User: This site poses a mixed problem: greasy valine, leucine and isoleucine side chains sit on strands among acids and arginines. A binder has to cover the grease and still meet each charge with a suitable partner. The target is a DUF2283 domain-containing protein from Archaea, and the starting binder is a nanobody. Both are numbered sequentially along the chain, not by an antibody scheme.

Target sequence: MEATVENVDKLDVAYDKQRDVLYISFGEPREADESKLTENDIVVRYRHGKVVGLTIISFSKRLPPEH
Starting nanobody: EVQLLESGGGLVQAGDSLRLSCAASGRTVSTFGMGWFRQAPGKEREFVAAISRRGGITYYADSVKGRFTISRDNAKNTVYLQMNSLKPEDTAIYYCAALEDDDDALLFRAEFYDYWGQGTQVTVSS

This is the structural model for those sequences.
Amino acid sequence: MEATVENVDKLDVAYDKQRDVLYISFGEPREADESKLTENDIVVRYRHGKVVGLTIISFSKRLPPEH
Amino acid sequence: EVQLLESGGGLVQAGDSLRLSCAASGRTVSTFGMGWFRQAPGKEREFVAAISRRGGITYYADSVKGRFTISRDNAKNTVYLQMNSLKPEDTAIYYCAALEDDDDALLFRAEFYDYWGQGTQVTVSS
């Protein structure tokens, strides 16, 4: 992936337990003006052509199995 | 509460165009992000297109991009899916859905939608 990401040292993380969705924002959370779903079920959120966050769908199902 | 009713499906030949309508009642479509999904026999329901609550931003599955256009007419409380250059692989039941949350990232997945229509069959013969 060749995307420009700013503010990688200022992550904001929020988990929506009801929907099982993890939101990662690079810097302060900002409104996206475009979103793109990847083949890995991760939505990349953009504002003015820059990546501003990731939305990770089915987050708990990506964790190692309980064993 | 909102009710959604799809119409406009039918049998067409490859290369034809078809316009689906999703009429809403009970609440206005402008308060929702709206999506179209489809389900072919033996497959899971898949994302086709969505339009943001604000109405200016649209999203499409790669398989339909450039051929399908989603639009919204708030005065008629209706969402449309214009389907051009139809292919046999577009054959499916098409569903309209409404999402109350204004997070556009949720528009891509069927499990996040709050309200669903009954579906309309589209069949594309070769």
């Amino acid at each position: 992936m060749e995307a420009t990401v700013e503010n990688v040292d200022k992550l904001d993380v929020a988990y929506d337990k009801q929907r099982d969705v993890l939101y990662i924002s690079f810097g302060e959370p900002r409104e996206a003006d475009e979103s793109k779903l990847t083949e890995n079920d991760i939505v990349v959120r953009y504002r003015h052509g820059k990546v501003v966050g990731l939305t990770i769908i089915s987050f708990s199902k990506r964790l190692p199995p309980e064993h | 509460e909102v009710q959604l009713l799809e119409s406009g499906g039918g049998l067409v030949q490859a290369g034809d165009s078809l316009r689906l309508s999703c009429a809403a009642s009970g609440r206005t479509v402008s308060t929702f992000g709206m999506g179209w999904f489809r389900q072919a026999p033996g497959k899971e329901r898949e994302f086709v297109a969505a339009i943001s609550r604000r109405g200016g931003i649209t999203y499409y599955a790669d398989s339909v991009k450039g051929r399908f256009t989603i639009s919204r007419d708030n005065a008629k409380n209706t969402v449309y899916l214009q389907m051009n250059s139809l292919k046999p692989e577009d054959t499916a039941i098409y569903y309209c859905a409404a999402l109350e949350d204004d997070d556009d990232a949720l528009l891509f997945r069927a499990e996040f939608y709050d309200y669903w229509g009954q579906g309309t069959q589209v069949t594309v013969s070769s």

How are the effects judged?

Model: Nothing here has been measured in a lab. The structures are computed, and each effect is called from how well a structure prediction model scores the interface. The starting nanobody is the first parent, and the model cannot place it on the target with confidence.

User: Trial 1 joins Asp101Met+Arg109Pro, both in CDR3. Is that likely to hurt the interaction?

Model: Yes, it likely hurts it, so the parent stays. Neither parent nor variant is placed reliably, so no contacts explain the drop. One inference is that proline stiffens the loop at 109.

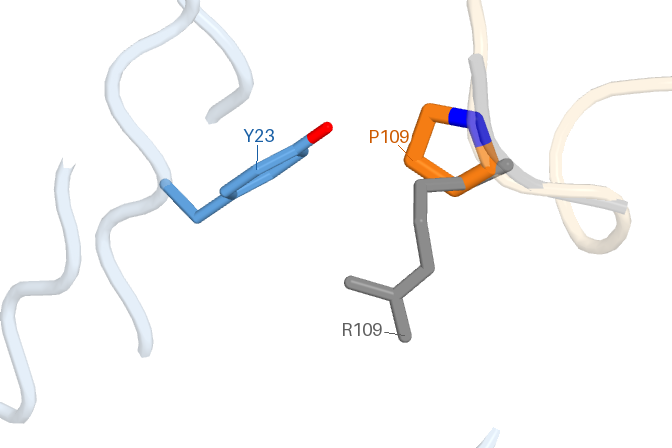
Close-up of Arg109Pro near the target's Tyr23, with the old binder laid onto the new pose; the old side chain is gray, the new one orange and the target's residues blue. Here and below, any dashes link polar atoms that lie close in one sampled model; the text goes by what most predictions agree on, which may be fewer bonds.

User: Trial 2 makes Phe108Val+Phe112Arg, also in CDR3. What is the expected binding outcome?

Model: Probably diminished binding, and the parent is kept. Again there are no dependable contacts to compare. Valine is smaller than phenylalanine and arginine is charged, so the pair may cover grease less well; that is inferred from chemistry alone.

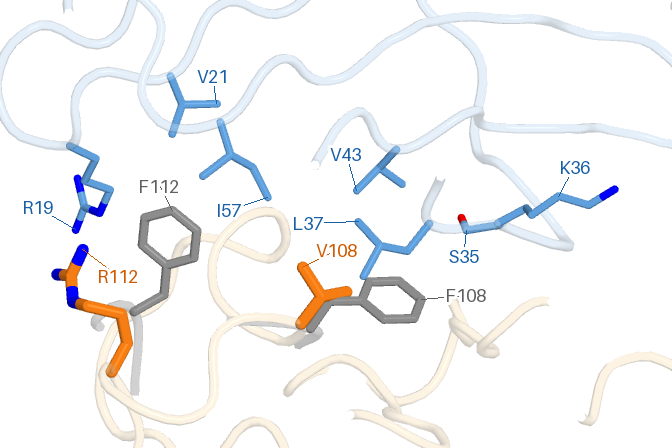
Close-up of Phe108Val and Phe112Arg, with the target's Arg19, Val21, Ser35, Lys36, Leu37, Val43 and Ile57.

User: Trial 3 tries Asp103His+Arg109Tyr in the same loop. What would you expect it to do to the strength of binding?

Model: Probably strengthen it, and this pair becomes the new parent. The model now finds a footing: His103 rests on the target's Tyr23, while Tyr109 covers the target's Leu37, Asp41 and Ile57 and hydrogen-bonds to Asp41. Tyrosine plausibly suits that spot because it is both aromatic and polar. The two substitutions came together, so neither earns the credit alone.

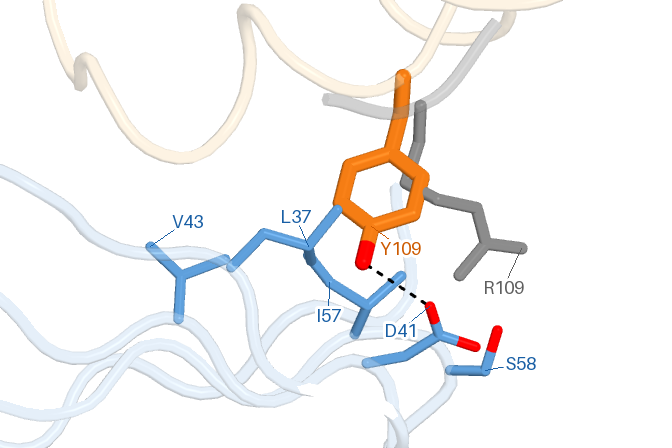
Close-up of Arg109Tyr, with the target's Leu37, Asp41, Val43, Ile57 and Ser58.

User: Trial 4 takes that parent and adds His103Asn+Phe112Met. Would it make the binder better?

Model: Probably not; it looks far worse, so the parent stands. In the parent, His103 lies on the target's Tyr23 and Phe112 covers the target's Arg19, Val21 and Ile57. The variant has no reliable placement. Asparagine lacks histidine's aromatic ring, which may matter beside Tyr23. Methionine is still hydrophobic, so its part is unclear.

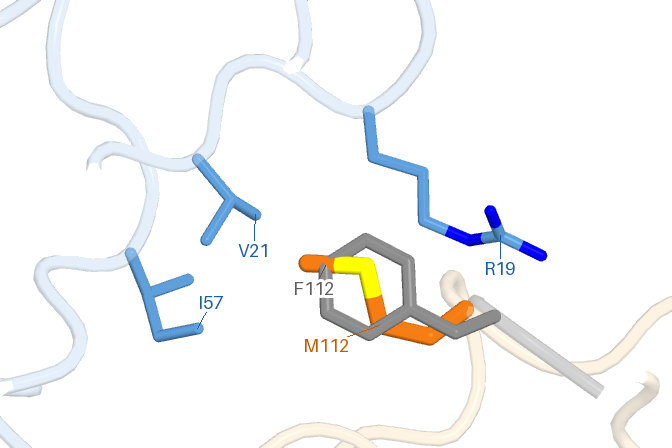
Close-up of Phe112Met, with the target's Arg19, Val21 and Ile57.

User: Trial 5 combines Ala105Ser+Tyr109Lys+Glu111Gln, all in CDR3. Is it likely to hurt the interaction?

Model: No, it should actually help, and by a large margin; all three substitutions carry forward. Ser105 keeps Ala105's contacts with the target's Val43 and Thr55 and adds a hydrogen bond to Thr55. Lys109 gives up Leu37 but forms a salt bridge with the target's Asp41 and stays against Ile57. Gln111 grazes the target's Ile57 and Ser58, where Glu111 had no lasting contact. Lysine's charge plausibly helps opposite Asp41, yet the original Arg109 was positive too, so charge cannot be the whole story.

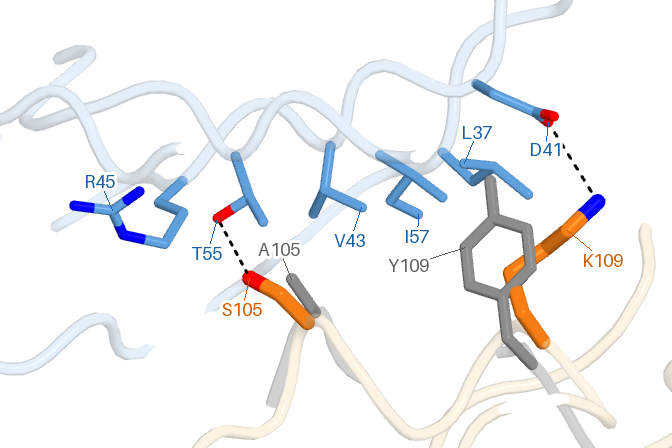
Close-up of Tyr109Lys and Ala105Ser, with the target's Leu37, Asp41, Val43, Arg45, Thr55 and Ile57.

User: Trial 6 changes CDR2 as well: Ile57Leu+Asp101Asn+His103Leu. What is the expected binding outcome?

Model: Probably diminished binding, so the parent is unchanged. Leu57 still touches the target's Asp33, as the binder's Ile57 did, and Leu103 still lies on the target's Tyr23. The clear loss is at 101, where aspartate's salt bridge with the target's Arg19 shrinks to a faint touch. Losing the negative charge there is a likely contributor, though the trial does not isolate it.

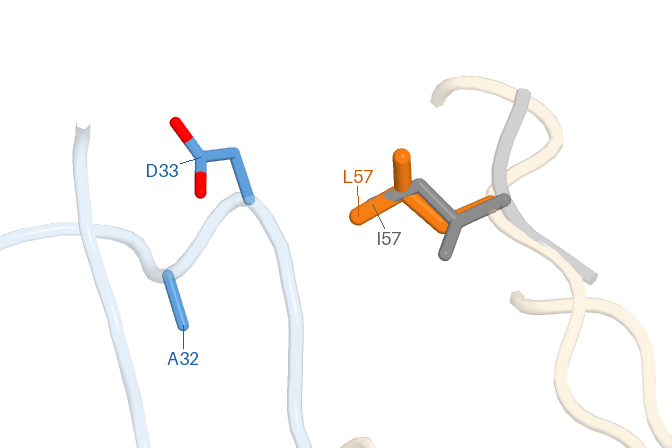
Close-up of Ile57Leu, with the target's Ala32 and Asp33.

User: Trial 7 goes back to two CDR3 positions with Ser105Pro+Lys109Arg. What would you expect it to do to the strength of binding?

Model: Probably weaken it, and greatly; the parent stays. Ser105's contacts with Val43 and Thr55 and Lys109's salt bridge with Asp41 all belong to a placement the model no longer trusts. Proline is bulkier than serine, which may not suit a snug spot. Arginine keeps the positive charge, so charge loss does not explain the result.

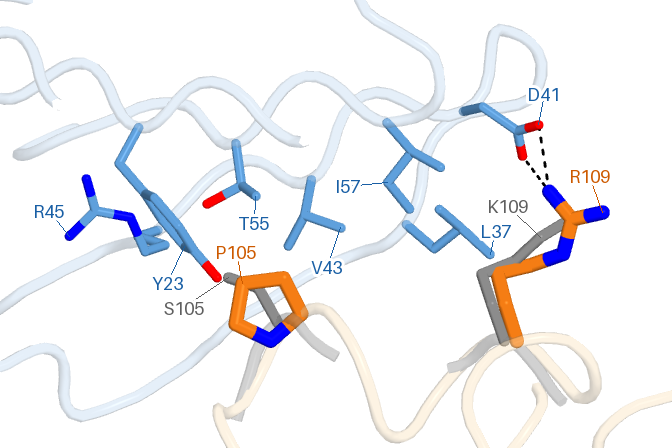
Close-up of Ser105Pro and Lys109Arg, with the target's Tyr23, Leu37, Asp41, Val43, Arg45, Thr55 and Ile57.

User: Trial 8 puts Ser105Thr+Lys109Gln at those same positions. Would it make the binder better?

Model: Probably not; it looks far worse, and the parent holds. Threonine keeps a hydroxyl but is larger than serine, while glutamine is polar but uncharged. The confident placement is lost, along with the contacts at both positions. Lacking a positive charge to face the target's Asp41 is a reasonable inference for part of the drop.

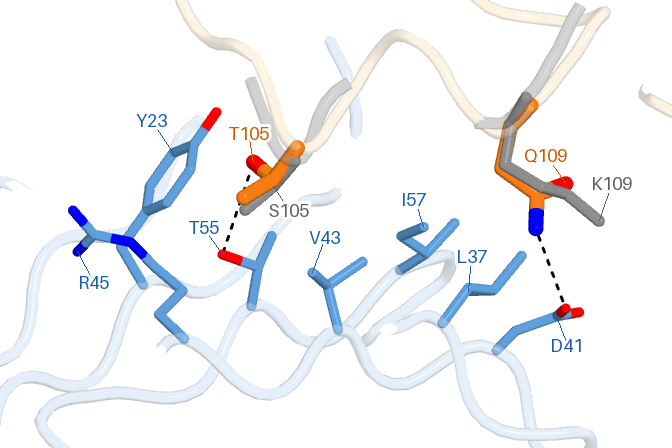
Close-up of Ser105Thr and Lys109Gln, with the target's Tyr23, Leu37, Asp41, Val43, Arg45, Thr55 and Ile57.

User: Trial 9 brings in two positive charges, Ser105Arg+Phe112Lys. Is it likely to hurt the interaction?

Model: Yes, it likely hurts it badly, so the parent remains. Phe112 had covered the target's Arg19, Val21 and Ile57, and no trustworthy placement survives the change. Lysine at 112 would bring a positive charge towards Arg19, a plausible source of repulsion, but the effect of Arg105 cannot be separated from it.

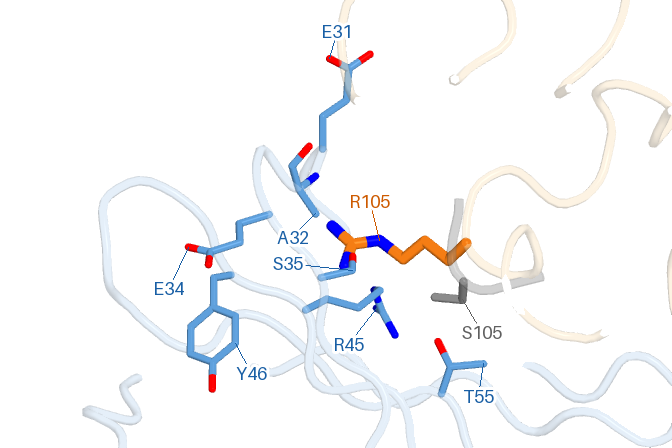
Close-up of Ser105Arg, the variant laid onto the earlier design's pose, with the target's Glu31, Ala32, Glu34, Ser35, Arg45, Tyr46 and Thr55.

User: Trial 10 spans CDR2 and CDR3: Arg54Leu+Ser105Arg+Leu106Met. What is the expected binding outcome?

Model: Probably much diminished binding; the parent is kept. In the parent, Arg54 forms a salt bridge with the target's Glu31, and Leu106 rests on the target's Arg19. Neither contact can be relied on in the variant. Arginine is far larger than serine, so crowding at 105 is one possible cause among three changes.

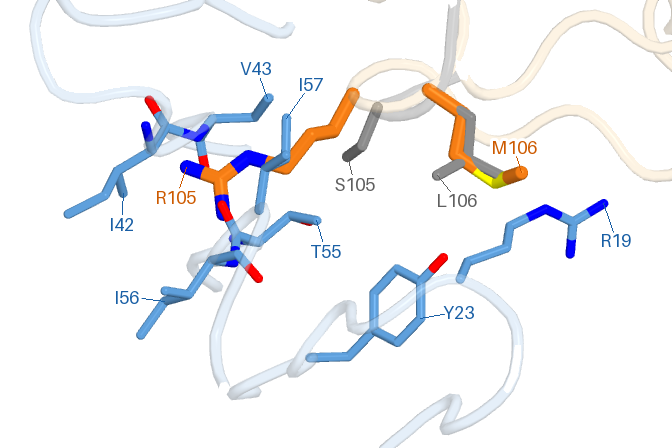
Close-up of Ser105Arg and Leu106Met, the variant laid onto the earlier design's pose, with the target's Arg19, Tyr23, Ile42, Val43, Thr55, Ile56 and Ile57.

User: Trial 11 swaps rings with Tyr59Trp+Phe112His, in CDR2 and CDR3. What would you expect it to do to the strength of binding?

Model: Probably weaken it, so the parent stays. Trp59 makes only a slight contact with the target's Ser35, where Tyr59 sat firmly. His112 keeps the target's Arg19 and Ile57 but loses Val21, which Leu106 now reaches instead. Histidine is more polar than phenylalanine, so it may suit Val21 less well.

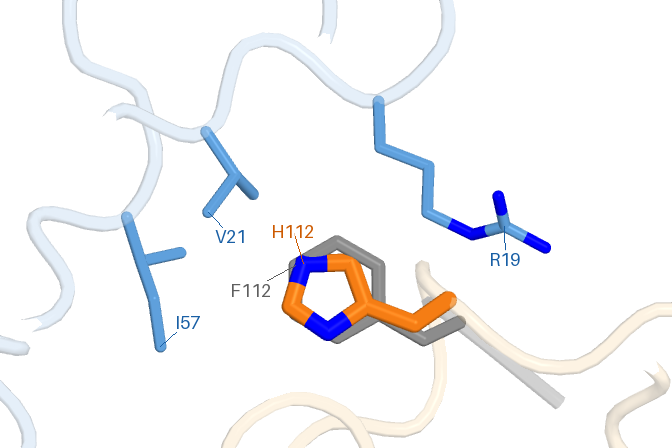
Close-up of Phe112His, with the target's Arg19, Val21 and Ile57.

User: Trial 12 pairs Ile57Arg in CDR2 with Phe112Leu in CDR3. Would it make the binder better?

Model: Probably, yes, and both substitutions enter the new parent. Arg57 still rests on the target's Asp33, now with an opposite charge, a plausible benefit. Leu112 stays on the target's Val21 and Ile57, and its backbone hydrogen-bonds to Arg19. Elsewhere, Ser105 also reaches the target's Arg45 and Leu106 reaches Val21. There are costs: Arg54 loses its salt bridge with Glu31, and the binder's Asp101 sits near the like-charged Asp16. The pair shares the credit.

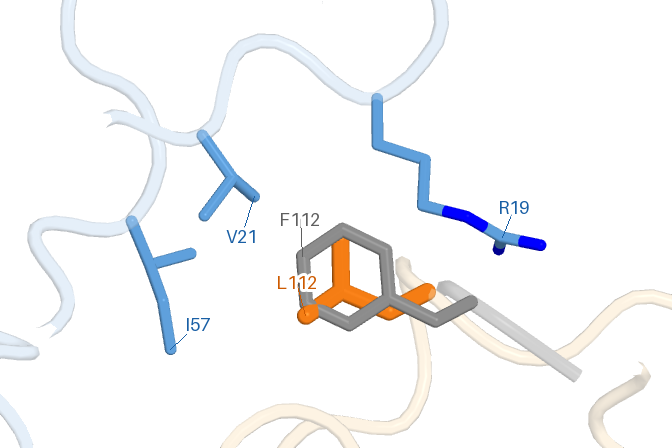
Close-up of Phe112Leu, with the target's Arg19, Val21 and Ile57.

User: Trial 13 tests Tyr59Met+Ser105Asn on that parent. Is it likely to hurt the interaction?

Model: Yes, it likely hurts it a great deal, and the parent stands. Tyr59's contact with the target's Ser35 and Ser105's contacts with Val43, Arg45 and Thr55 vanish with the confident placement. Asparagine is polar like serine but larger, so size may be the problem at 105; methionine's share is unknown.

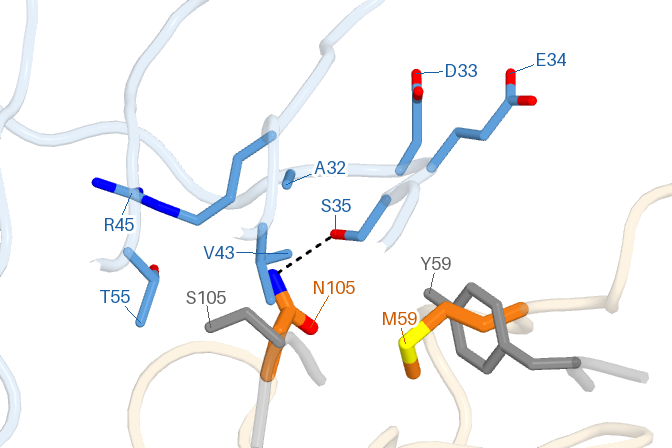
Close-up of Ser105Asn and Tyr59Met, with the target's Ala32, Asp33, Glu34, Ser35, Val43, Arg45 and Thr55.

User: Trial 14 makes Arg57Leu+Ser105Arg. What is the expected binding outcome?

Model: Probably much diminished binding, so the parent is retained. Leucine removes the positive charge beside the target's Asp33, a plausible loss, while Arg105 replaces a small side chain with a long, charged one. The model finds no dependable placement, and the two effects cannot be told apart.

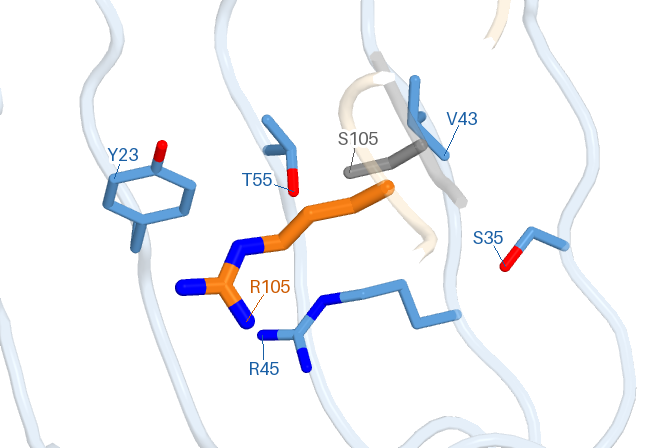
Close-up of Ser105Arg, with the target's Tyr23, Ser35, Val43, Arg45 and Thr55.

User: Trial 15 adds polarity in CDR3 with Phe108Tyr+Leu112Gln. What would you expect it to do to the strength of binding?

Model: Probably weaken it; the parent stays. Tyr108 gains hydrogen bonds to the target's Ser35 and keeps Leu37 and Val43. Gln112 keeps the backbone hydrogen bond to Arg19 but drops Val21 and Ile57, and Tyr59 loses Ser35. A polar side chain facing Val21 and Ile57 is the likelier weakness, by inference.

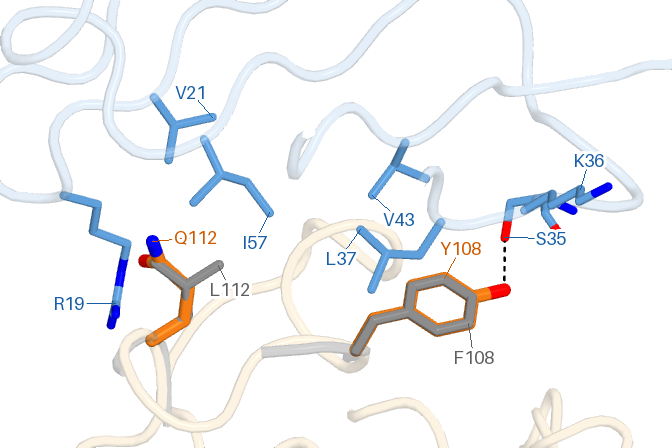
Close-up of Phe108Tyr and Leu112Gln, with the target's Arg19, Val21, Ser35, Lys36, Leu37, Val43 and Ile57.

User: Trial 16 makes Leu99Glu+Glu100Asp+His103Phe. Would it make the binder better?

Model: Probably not; it looks far worse, and the parent is kept. Phe103 stays on the target's Tyr23 and adds Arg45, but loses His103's hydrogen bond to Tyr23, which phenylalanine's side chain cannot make. Glu99 loses Leu99's faint touch on Arg19, and Asp100 loses Glu100's backbone hydrogen bond there. Asp101's salt bridge with Arg19 goes too, as does Lys109's packing against Asp41. Tyr59 gains a hydrogen bond to Ser35's backbone, which does not make up for this in the prediction.

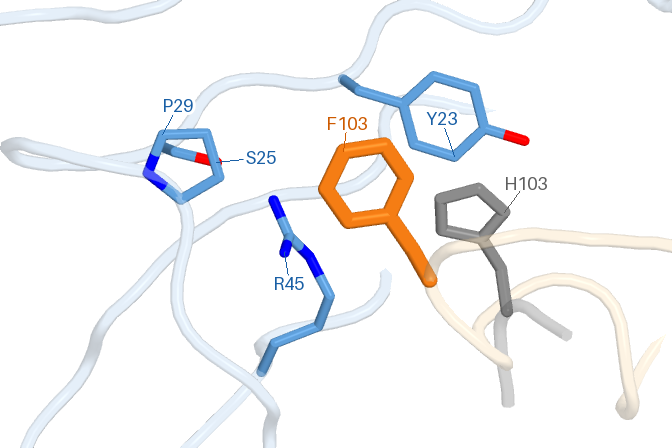
Close-up of His103Phe, with the target's Tyr23, Ser25, Pro29 and Arg45.

User: Which design comes out on top, and what does this target want from a binder?

Model: The best design is the parent from trial 12, predicted to be far better than the start, with moderate confidence in its interface. It differs from the start by Ile57Arg, Asp103His, Ala105Ser, Arg109Lys, Glu111Gln and Phe112Leu.

Final nanobody: EVQLLESGGGLVQAGDSLRLSCAASGRTVSTFGMGWFRQAPGKEREFVAAISRRGGRTYYADSVKGRFTISRDNAKNTVYLQMNSLKPEDTAIYYCAALEDDHDSLLFKAQLYDYWGQGTQVTVSS

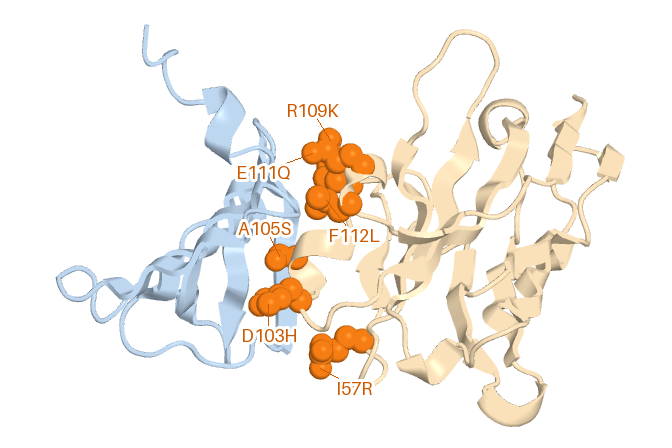
The whole final complex, with the target pale blue, the binder pale orange and the side chains that differ from the start shown as orange spheres.

The predictions favor a CDR3 that carries most of the interface, with CDR2 in support. Binder position 112 wants a hydrophobic side chain over the target's Val21 and Ile57: leucine serves best and phenylalanine served earlier, while arginine, lysine, histidine and glutamine all sat in weaker variants. Methionine did too, for reasons unclear. Phe108 suits Leu37 and Val43 better than valine or tyrosine seemed to.

Position 105 favors a small residue, ideally serine beside Thr55; proline, threonine, asparagine and arginine all appeared in much weaker variants. Lysine fits 109, facing Asp41, and arginine was no substitute. His103 pairs an aromatic ring with polarity at Tyr23, and asparagine, leucine and phenylalanine each lack one of the two.

For charge, keep Asp101 opposite Arg19, where Asp114 also forms a salt bridge, and put Arg57 near Asp33. Tyr59 is worth keeping by Ser35. Avoid bulk at 105, and polar or positively charged side chains at 112. Most of these substitutions were tried in combination, so each lesson is a lead to test singly, not a settled rule.